Fitting a minibinder to a helical face of a DUF1993 family protein

A surface that mixes exposed aromatic and aliphatic side chains with charged and polar groups poses a double problem. A binder must shield the greasy parts from water without stranding polar groups that need hydrogen-bond partners. Here that surface is a largely helical face of a DUF1993 family protein from Pseudomonadota, and the binder is a 71-residue minibinder.

Target sequence: MQSEGIEPRTVVPTRLFIHYLRQLDGLLRRVERFDPAIGGQRLHPDMFPLLQQARTATGFALRTSCPLAGREIVSFGEGDDSFASLYRELDDTLRYLAAIPDAAFDGMAARTIDTTAGFAQLRLGGAAYYTMYCLPNFFFHYSMVYAIARQAGVPVGKGDFDGYHGYPAGFSFEA

Starting binder: RMRVPSDESDDFSEEDKREARNYAVRLMMRLPGLDGDDEIARLLRRGLRAKLKGFTMRQLRALIRGLEADR

This is the structural model for those sequences.
């Protein structure tokens, strides 16, 4: 069997994003319980604060999955920058992703996706869109949430991030 | 940790910046468990490097410091 973090049949975008968004939800709840003020902290003054990093990561799940499934992009990120607003956005996003059938992604690699990346308008095949644009952006912002939380002293480890090492969300062998 | 901001805030080469970027990507690839040797992992690493290309050295040092906190 595959020893990678993703089974071969879980390349489907919604399965990947549902997994990591559930981990993100758990991470955010740990951050809030530890100190809600961390939601406004940043790694550097010109970088997004933790809650905005999380909202951006959450938004990429739909910006990825919708075009690859042949759908228009849906967005739920219209709330304020609060933990409560982000939990609602996560819940809405997870519910929407779960309703997209796996079959919608048949042939996704061959779809042509038009996108704006910085100052350029790009046409990407679905495979490149998913792996070279969307996933890097998602994991970058997700990693930023993790990094800010750890810098602020929240006791989170690798298992809280990836969930693939056989541990439940929030579970840790580290005392 | 490669560098602390207070010690080397403005003294770096382009090679130092590239090395910091590569190191930050390596740290980020460990977190999702997608760091195998398949094409997906290779493309993700390339995309993350591209994402960090516009970062300043201060931003890279801050990111690395956060990612290195092992617990």
């Amino acid at each position: 069997m595959q020893s990678e973090g993703i089974e071969p049949r879980t390349v489907v975008p919604t399965r990947l994003f549902i997994h990591y968004l559930r981990q993100l939800d758990g991470l955010l709840r740990r951050v809030e319980r530890f100190d809600p003020a961390i939601g406004g902290q940043r790694l550097h003054p010109d970088m997004f604060p933790l809650l905005q990093q999380a909202r951006t990561a959450t938004g990429f799940a739909l910006r990825t999955s919708c075009p690859l499934a042949g759908r228009e992009i849906v967005s739920f990120g219209e709330g304020d920058d609060s933990f409560a607003s982000l939990y609602r956005e996560l819940d809405d996003t997870l519910r929407y992703l779960a309703a997209i059938p796996d079959a919608a992604f048949d042939g996704m690699a061959a779809r042509t996706i038009d996108t704006t990346a910085g100052f350029a308008q790009l046409r990407l095949g679905g495979a490149a869109y998913y792996t070279m644009y969307c996933l890097p952006n998602f994991f970058f912002h997700y990693s930023m949430v993790y990094a800010i939380a750890r810098q602020a002293g929240v006791p989170v480890g690798k298992g809280d991030f990836d969930g693939y090492h056989g541990y439940p969300a929030g579970f840790s062998f580290e005392a | 940790r490669m560098r602390v901001p207070s010690d080397e805030s403005d003294d770096f080469s382009e090679e130092d910046k590239r090395e910091a970027r590569n190191y930050a990507v390596r740290l980020m690839m460990r977190l999702p468990g997608l760091d195998g040797d398949d094409e997906i992992a290779r493309l993700l690493r390339r995309g993350l490097r591209a994402k960090l290309k516009g970062f300043t050295m201060r931003q890279l040092r801050a990111l690395i410091r956060g990612l290195e906190a092992d617990r």

All structures and effects on binding are computed, not measured, and may be mistaken.

At the start, binder helix 1 lies against the target's Y20, F139, F140 and F161, helix 2 follows the target from T131 to F140, and helix 3 reaches the target's L43, M47 and A147. Each mutant is made from the best design so far, the incumbent, and compared with it. Mutated residues always belong to the binder, and the residues they touch belong to the target.

The first mutant is A69->P, in the C-terminal loop, where alanine rests against R150 and hydrogen-bonds to it through the backbone. Predicted binding is much stronger, and the mutation is kept. Proline only grazes R150, but the backbone of binder E68 now takes up the hydrogen bond. Proline restricts backbone rotation, so it may hold the tail in a shape that suits the arginine.

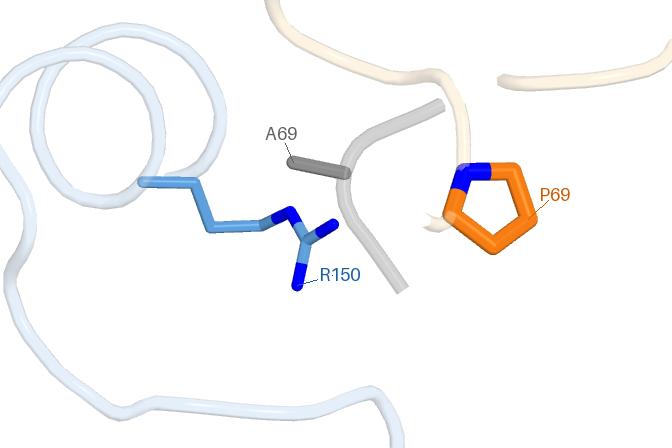
A69->P beside target R150, with the old side chain gray, the new one orange and target residues blue. In every panel, a dashed line is a polar contact in that particular model; the text goes by what most predictions agree on, which may be fewer bonds.

In helix 2, L44->V changes a leucine that contacts L135, P136 and F139. The modelled interface improves, and this becomes the incumbent. Valine retains L135 and P136, gives up F139 and reaches T131. A shorter hydrophobic side chain may let the two helices sit together more comfortably.

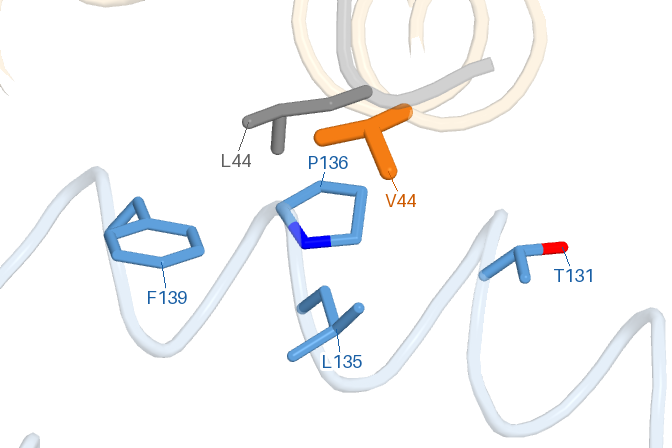
L44->V with target T131, L135, P136 and F139.

L34->F alters a loop leucine lying against F139. The mutation is expected to reduce affinity sharply and is discarded. Phenylalanine still meets F139, but the binder shifts: its L31 loses Y146, and its P32 loses F139 and F161. New contacts form elsewhere, yet the ring seems too bulky for the original arrangement.

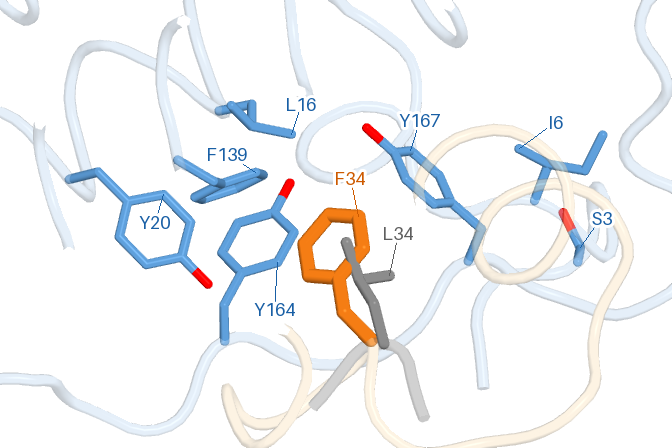
L34->F among target residues including I6, Y20, F139 and Y164.

Next comes P32->I/I40->N/L67->K. P32, in helix 1, touches Y20, F139 and F161; I40, in helix 2, touches P8, R9 and T131; L67, in helix 3, touches A147. Predicted binding is far weaker, and the incumbent stays. The mutant cannot be placed reliably on the target, so there are no new contacts to interpret. Polar replacements at 40 and 67 or crowding at 32 could each be responsible.

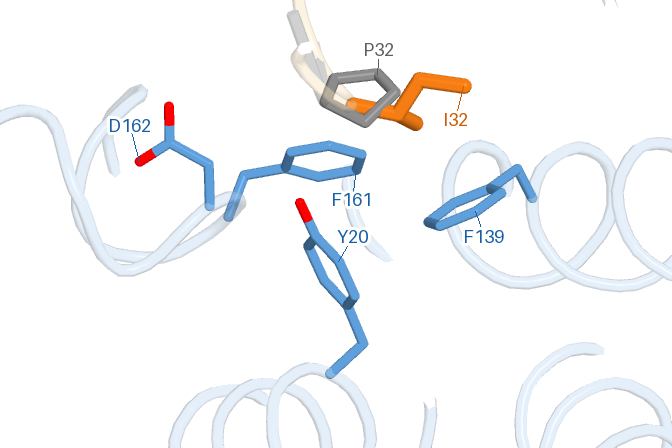
P32->I with target Y20, F139, F161 and D162.

In D38->W/I40->Q/A62->V, the loop aspartate has no consistent partner, I40 lies against P8, R9 and T131, and A62 in helix 3 meets the target's L43 and H44. The modelled interface deteriorates badly, so the mutant is dropped. Tryptophan finds E7 and P8, but glutamine keeps only T131 and valine only the target's L43. Losing the hydrophobic isoleucine is a plausible cost, though it is not tested alone.

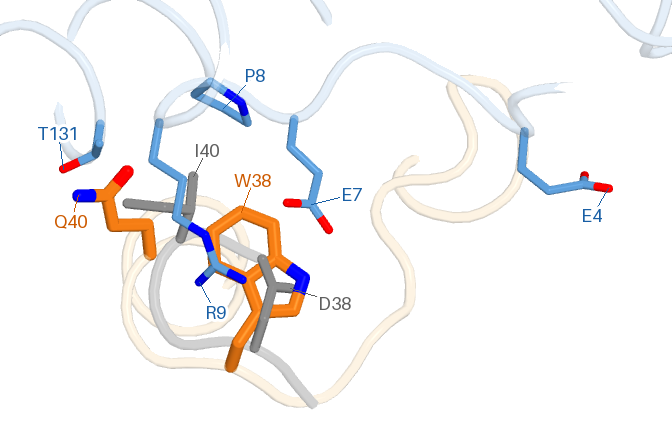
I40->Q and D38->W with target E4, E7, P8, R9 and T131.

L31->Y changes the helix 1 leucine that sits among Y146, K158 and F161. This is expected to reduce affinity and is not kept. Tyrosine contacts Y20, F139 and F161 and hydrogen-bonds to S143, but the binder moves, and its P32 loses F139 and F161. The new hydrogen bond apparently does not repay the disturbed packing.

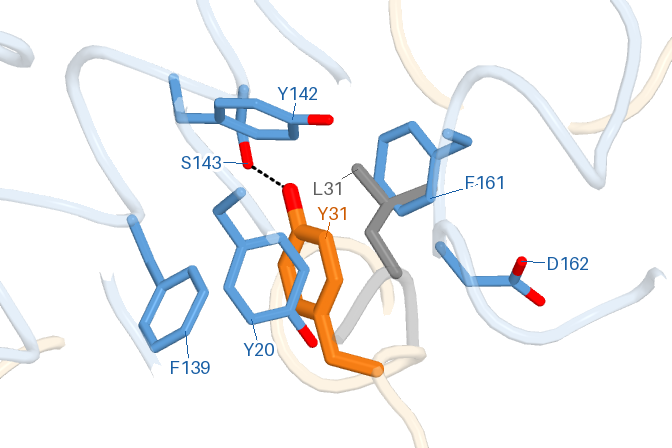
L31->Y with target Y20, F139, S143 and F161, with the old binder laid onto the new pose.

L63->F replaces a helix 3 leucine that touches M47, F140 and M144. Predicted binding weakens greatly, leaving the incumbent in place. The ring keeps F140 and M144, loses M47 and spreads to the target's L43, S143 and A147. The contacts alone do not explain the decline, though a rigid ring may strain a space that leucine fits. Touching more residues need not mean fitting better.

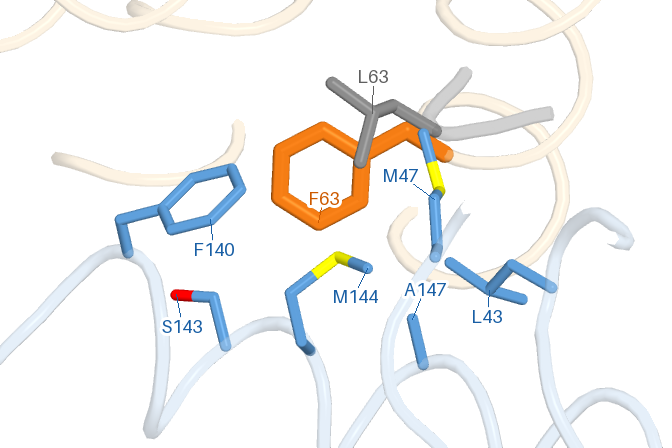
L63->F with target L43, M47, F140, S143, M144 and A147.

The mutant P32->A/L43->D/A62->P changes all three helices. P32 contacts Y20, F139 and F161, the binder's L43 contacts T131 and M132, and A62 contacts the target's L43 and H44. Here the modelled interface improves, and all three mutations are carried forward. Alanine stays against F139 and makes a backbone hydrogen bond to Y20. Aspartate keeps both of leucine's neighbours while hydrogen-bonding to T131, and proline retains the target's L43. Binder L67 also gains S143. Better polar pairing beside the hydrophobic patch may be the reason, but no single mutation can be credited.

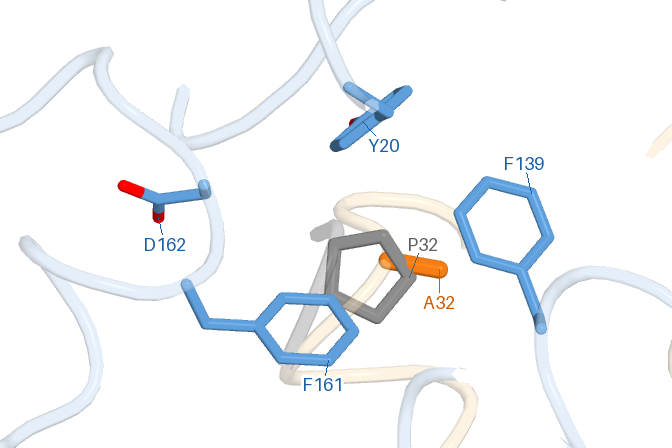
P32->A with target Y20, F139, F161 and D162.

D70->K reverses a charge in the tail. The aspartate, which formed a salt bridge with R150 in the starting design, now only brushes it. Predicted binding is about the same, and the incumbent stands. Lysine is equally remote, which probably explains why the sign of the charge matters so little.

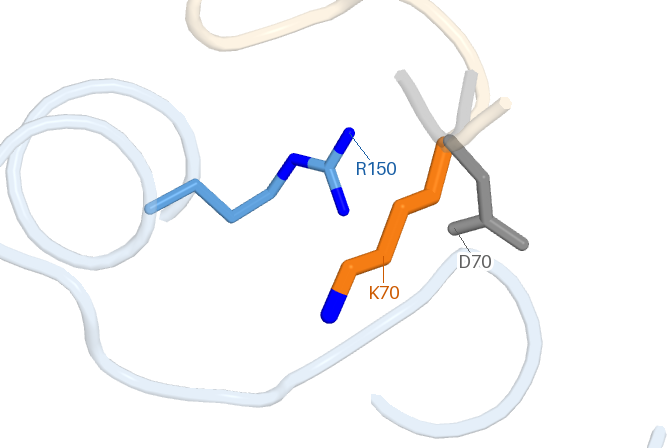
D70->K near target R150.

F55->H changes a loop phenylalanine resting on M47 and F140. The modelled interface holds steady, and the mutation is not adopted. Histidine loses M47 but stays against F140, suggesting that a smaller, more polar ring can serve here.

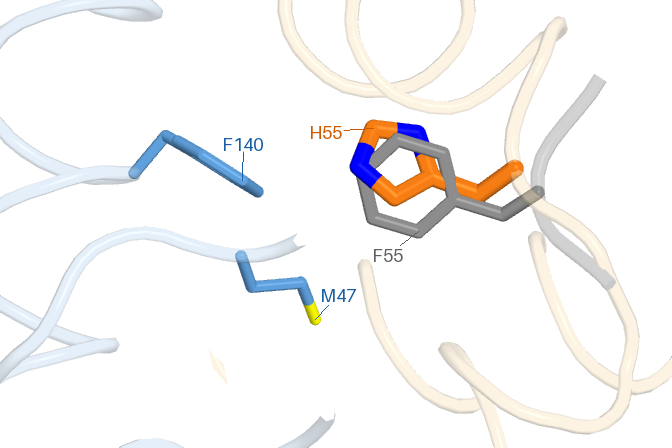
F55->H with target M47 and F140.

R30->S/L31->F/A32->R rewrites a stretch of helix 1. R30 skims K158, L31 contacts Y146, K158 and F161, and A32 touches F139 and hydrogen-bonds to Y20. Together the mutations are expected to reduce affinity severely, and they are rejected. No trustworthy placement emerges. Crowding by phenylalanine would echo the tyrosine result, but a long, charged arginine among the target's rings could do as much harm.

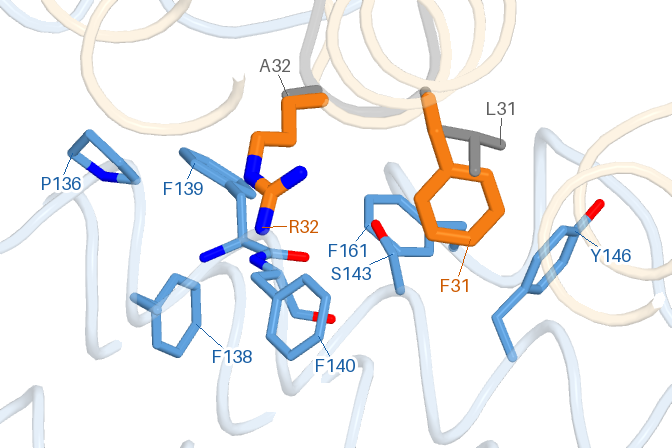
L31->F and A32->R near target F139, F140, Y146 and F161, with the mutant laid onto the earlier design's pose.

L31->E/L34->A/G66->T changes that same L31, the L34 that lies against F139, and a helix 3 glycine whose backbone hydrogen-bonds to R150. The modelled interface deteriorates greatly, and the incumbent remains. Glutamate hydrogen-bonds to Y146 but loses K158 and F161, while alanine leaves F139 for F173. Threonine preserves the R150 bond and adds A147 and Q151. Elsewhere, binder Q59 loses its hydrogen bond to D46, and binder D38 comes near the like-charged E174. Lost hydrophobic cover is a likely contributor, although the effects cannot be separated.

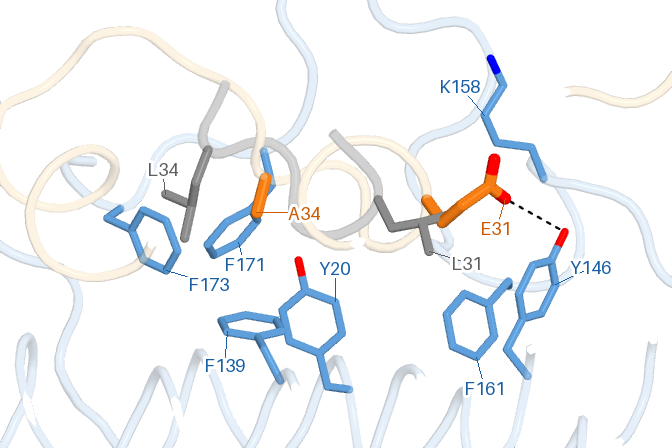
L31->E and L34->A with target F139, Y146, K158, F161 and F173.

Back in helix 2, K51->N shortens a lysine that hydrogen-bonds to N137 and leans on F140. Little change in affinity is expected, so lysine stays. Asparagine keeps F140 without the hydrogen bond, implying that this bond adds little.

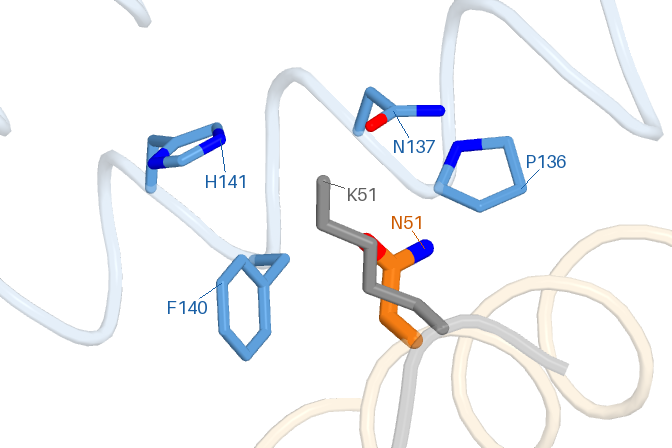
K51->N with target P136, N137, F140 and H141.

L67->M replaces the leucine against S143 and A147. Predicted binding is essentially unchanged, and the mutant is set aside. Methionine makes only glancing contact with S143, Y146, A147 and R150, while the backbone of binder P62 gains a hydrogen bond to Q151. These differences may offset each other.

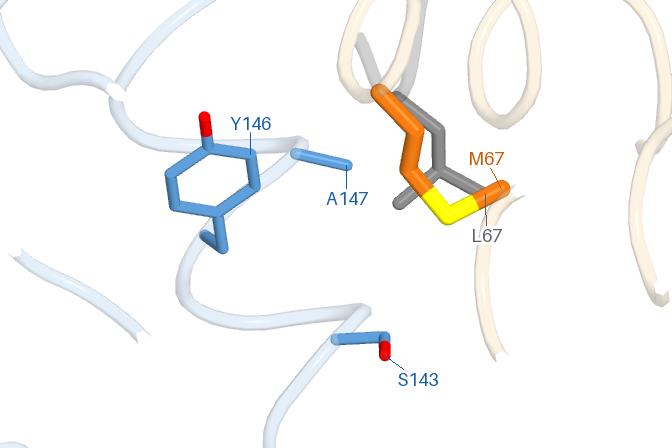
L67->M with target S143, Y146 and A147.

R65->E swaps the charge of a helix 3 residue that hardly reaches Q151. The modelled interface is neither better nor worse, so arginine remains. Glutamate is just as peripheral, and presumably either side chain faces mostly water.

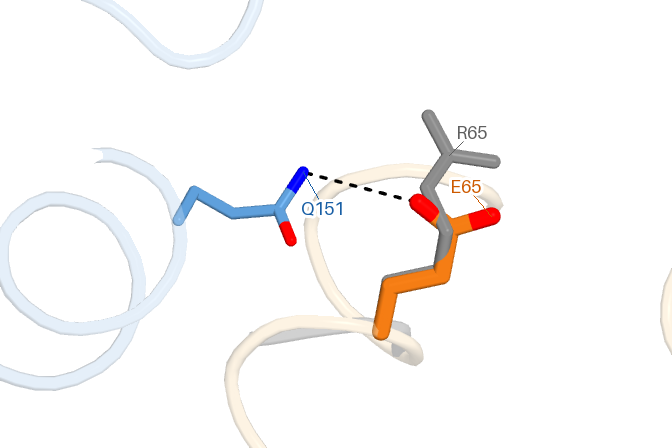
R65->E near target Q151.

G33->S adds a side chain to a loop glycine that lightly brushes E4, G5 and I6. Predicted binding stays level, and the incumbent is retained. Serine hydrogen-bonds to K158 and D162, and the bond from binder P62 to Q151 appears again. Such bonds may gain little because they replace bonds to water.

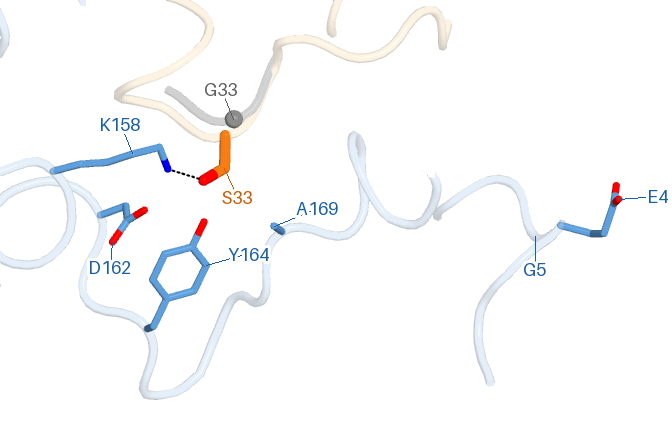
G33->S with target E4, G5, K158 and D162.

The best design overall carries P32->A/L43->D/L44->V/A62->P/A69->P. Its interface is modelled with confidence, and its predicted binding is much stronger than that of the starting design.

Final binder: RMRVPSDESDDFSEEDKREARNYAVRLMMRLAGLDGDDEIARDVRRGLRAKLKGFTMRQLRPLIRGLEPDR

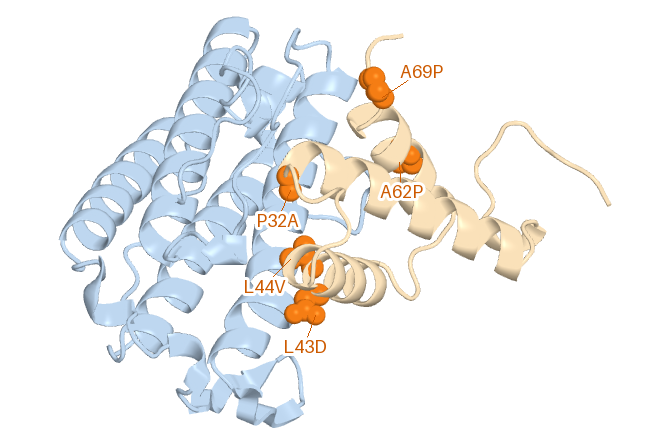
The whole final complex, with the target pale blue, the binder pale orange and side chains that differ from the start as orange spheres.

For this target, the predictions favor aliphatic side chains of modest size against its aromatic rings. Binder L31 covers Y146 and F161, A32 and L34 meet F139, and V44 fits against L135 and P136. Binder M28, L48, L52 and F55 surround F140, though only position 55 is varied, and it accepts histidine. Leucine is preferred to phenylalanine at binder position 63, and leucine or methionine serves at 67. Binder I40 is worth retaining, although the evidence comes only from combined mutations.

Around that core, the predictions favor proline at binder position 69, with the backbone at 66 and 68 engaging the target's R150. Binder D43, which pairs with T131, is favored as a set with A32 and P62. Binder positions 33, 51, 65 and 70 tolerate the polar or charged replacements tried, without predicted gain. The clearest thing to avoid is an aromatic ring in place of leucine at binder position 31, 34 or 63. Bulky residues at 32 and a charge at 31 are also suspect, though neither is tested alone.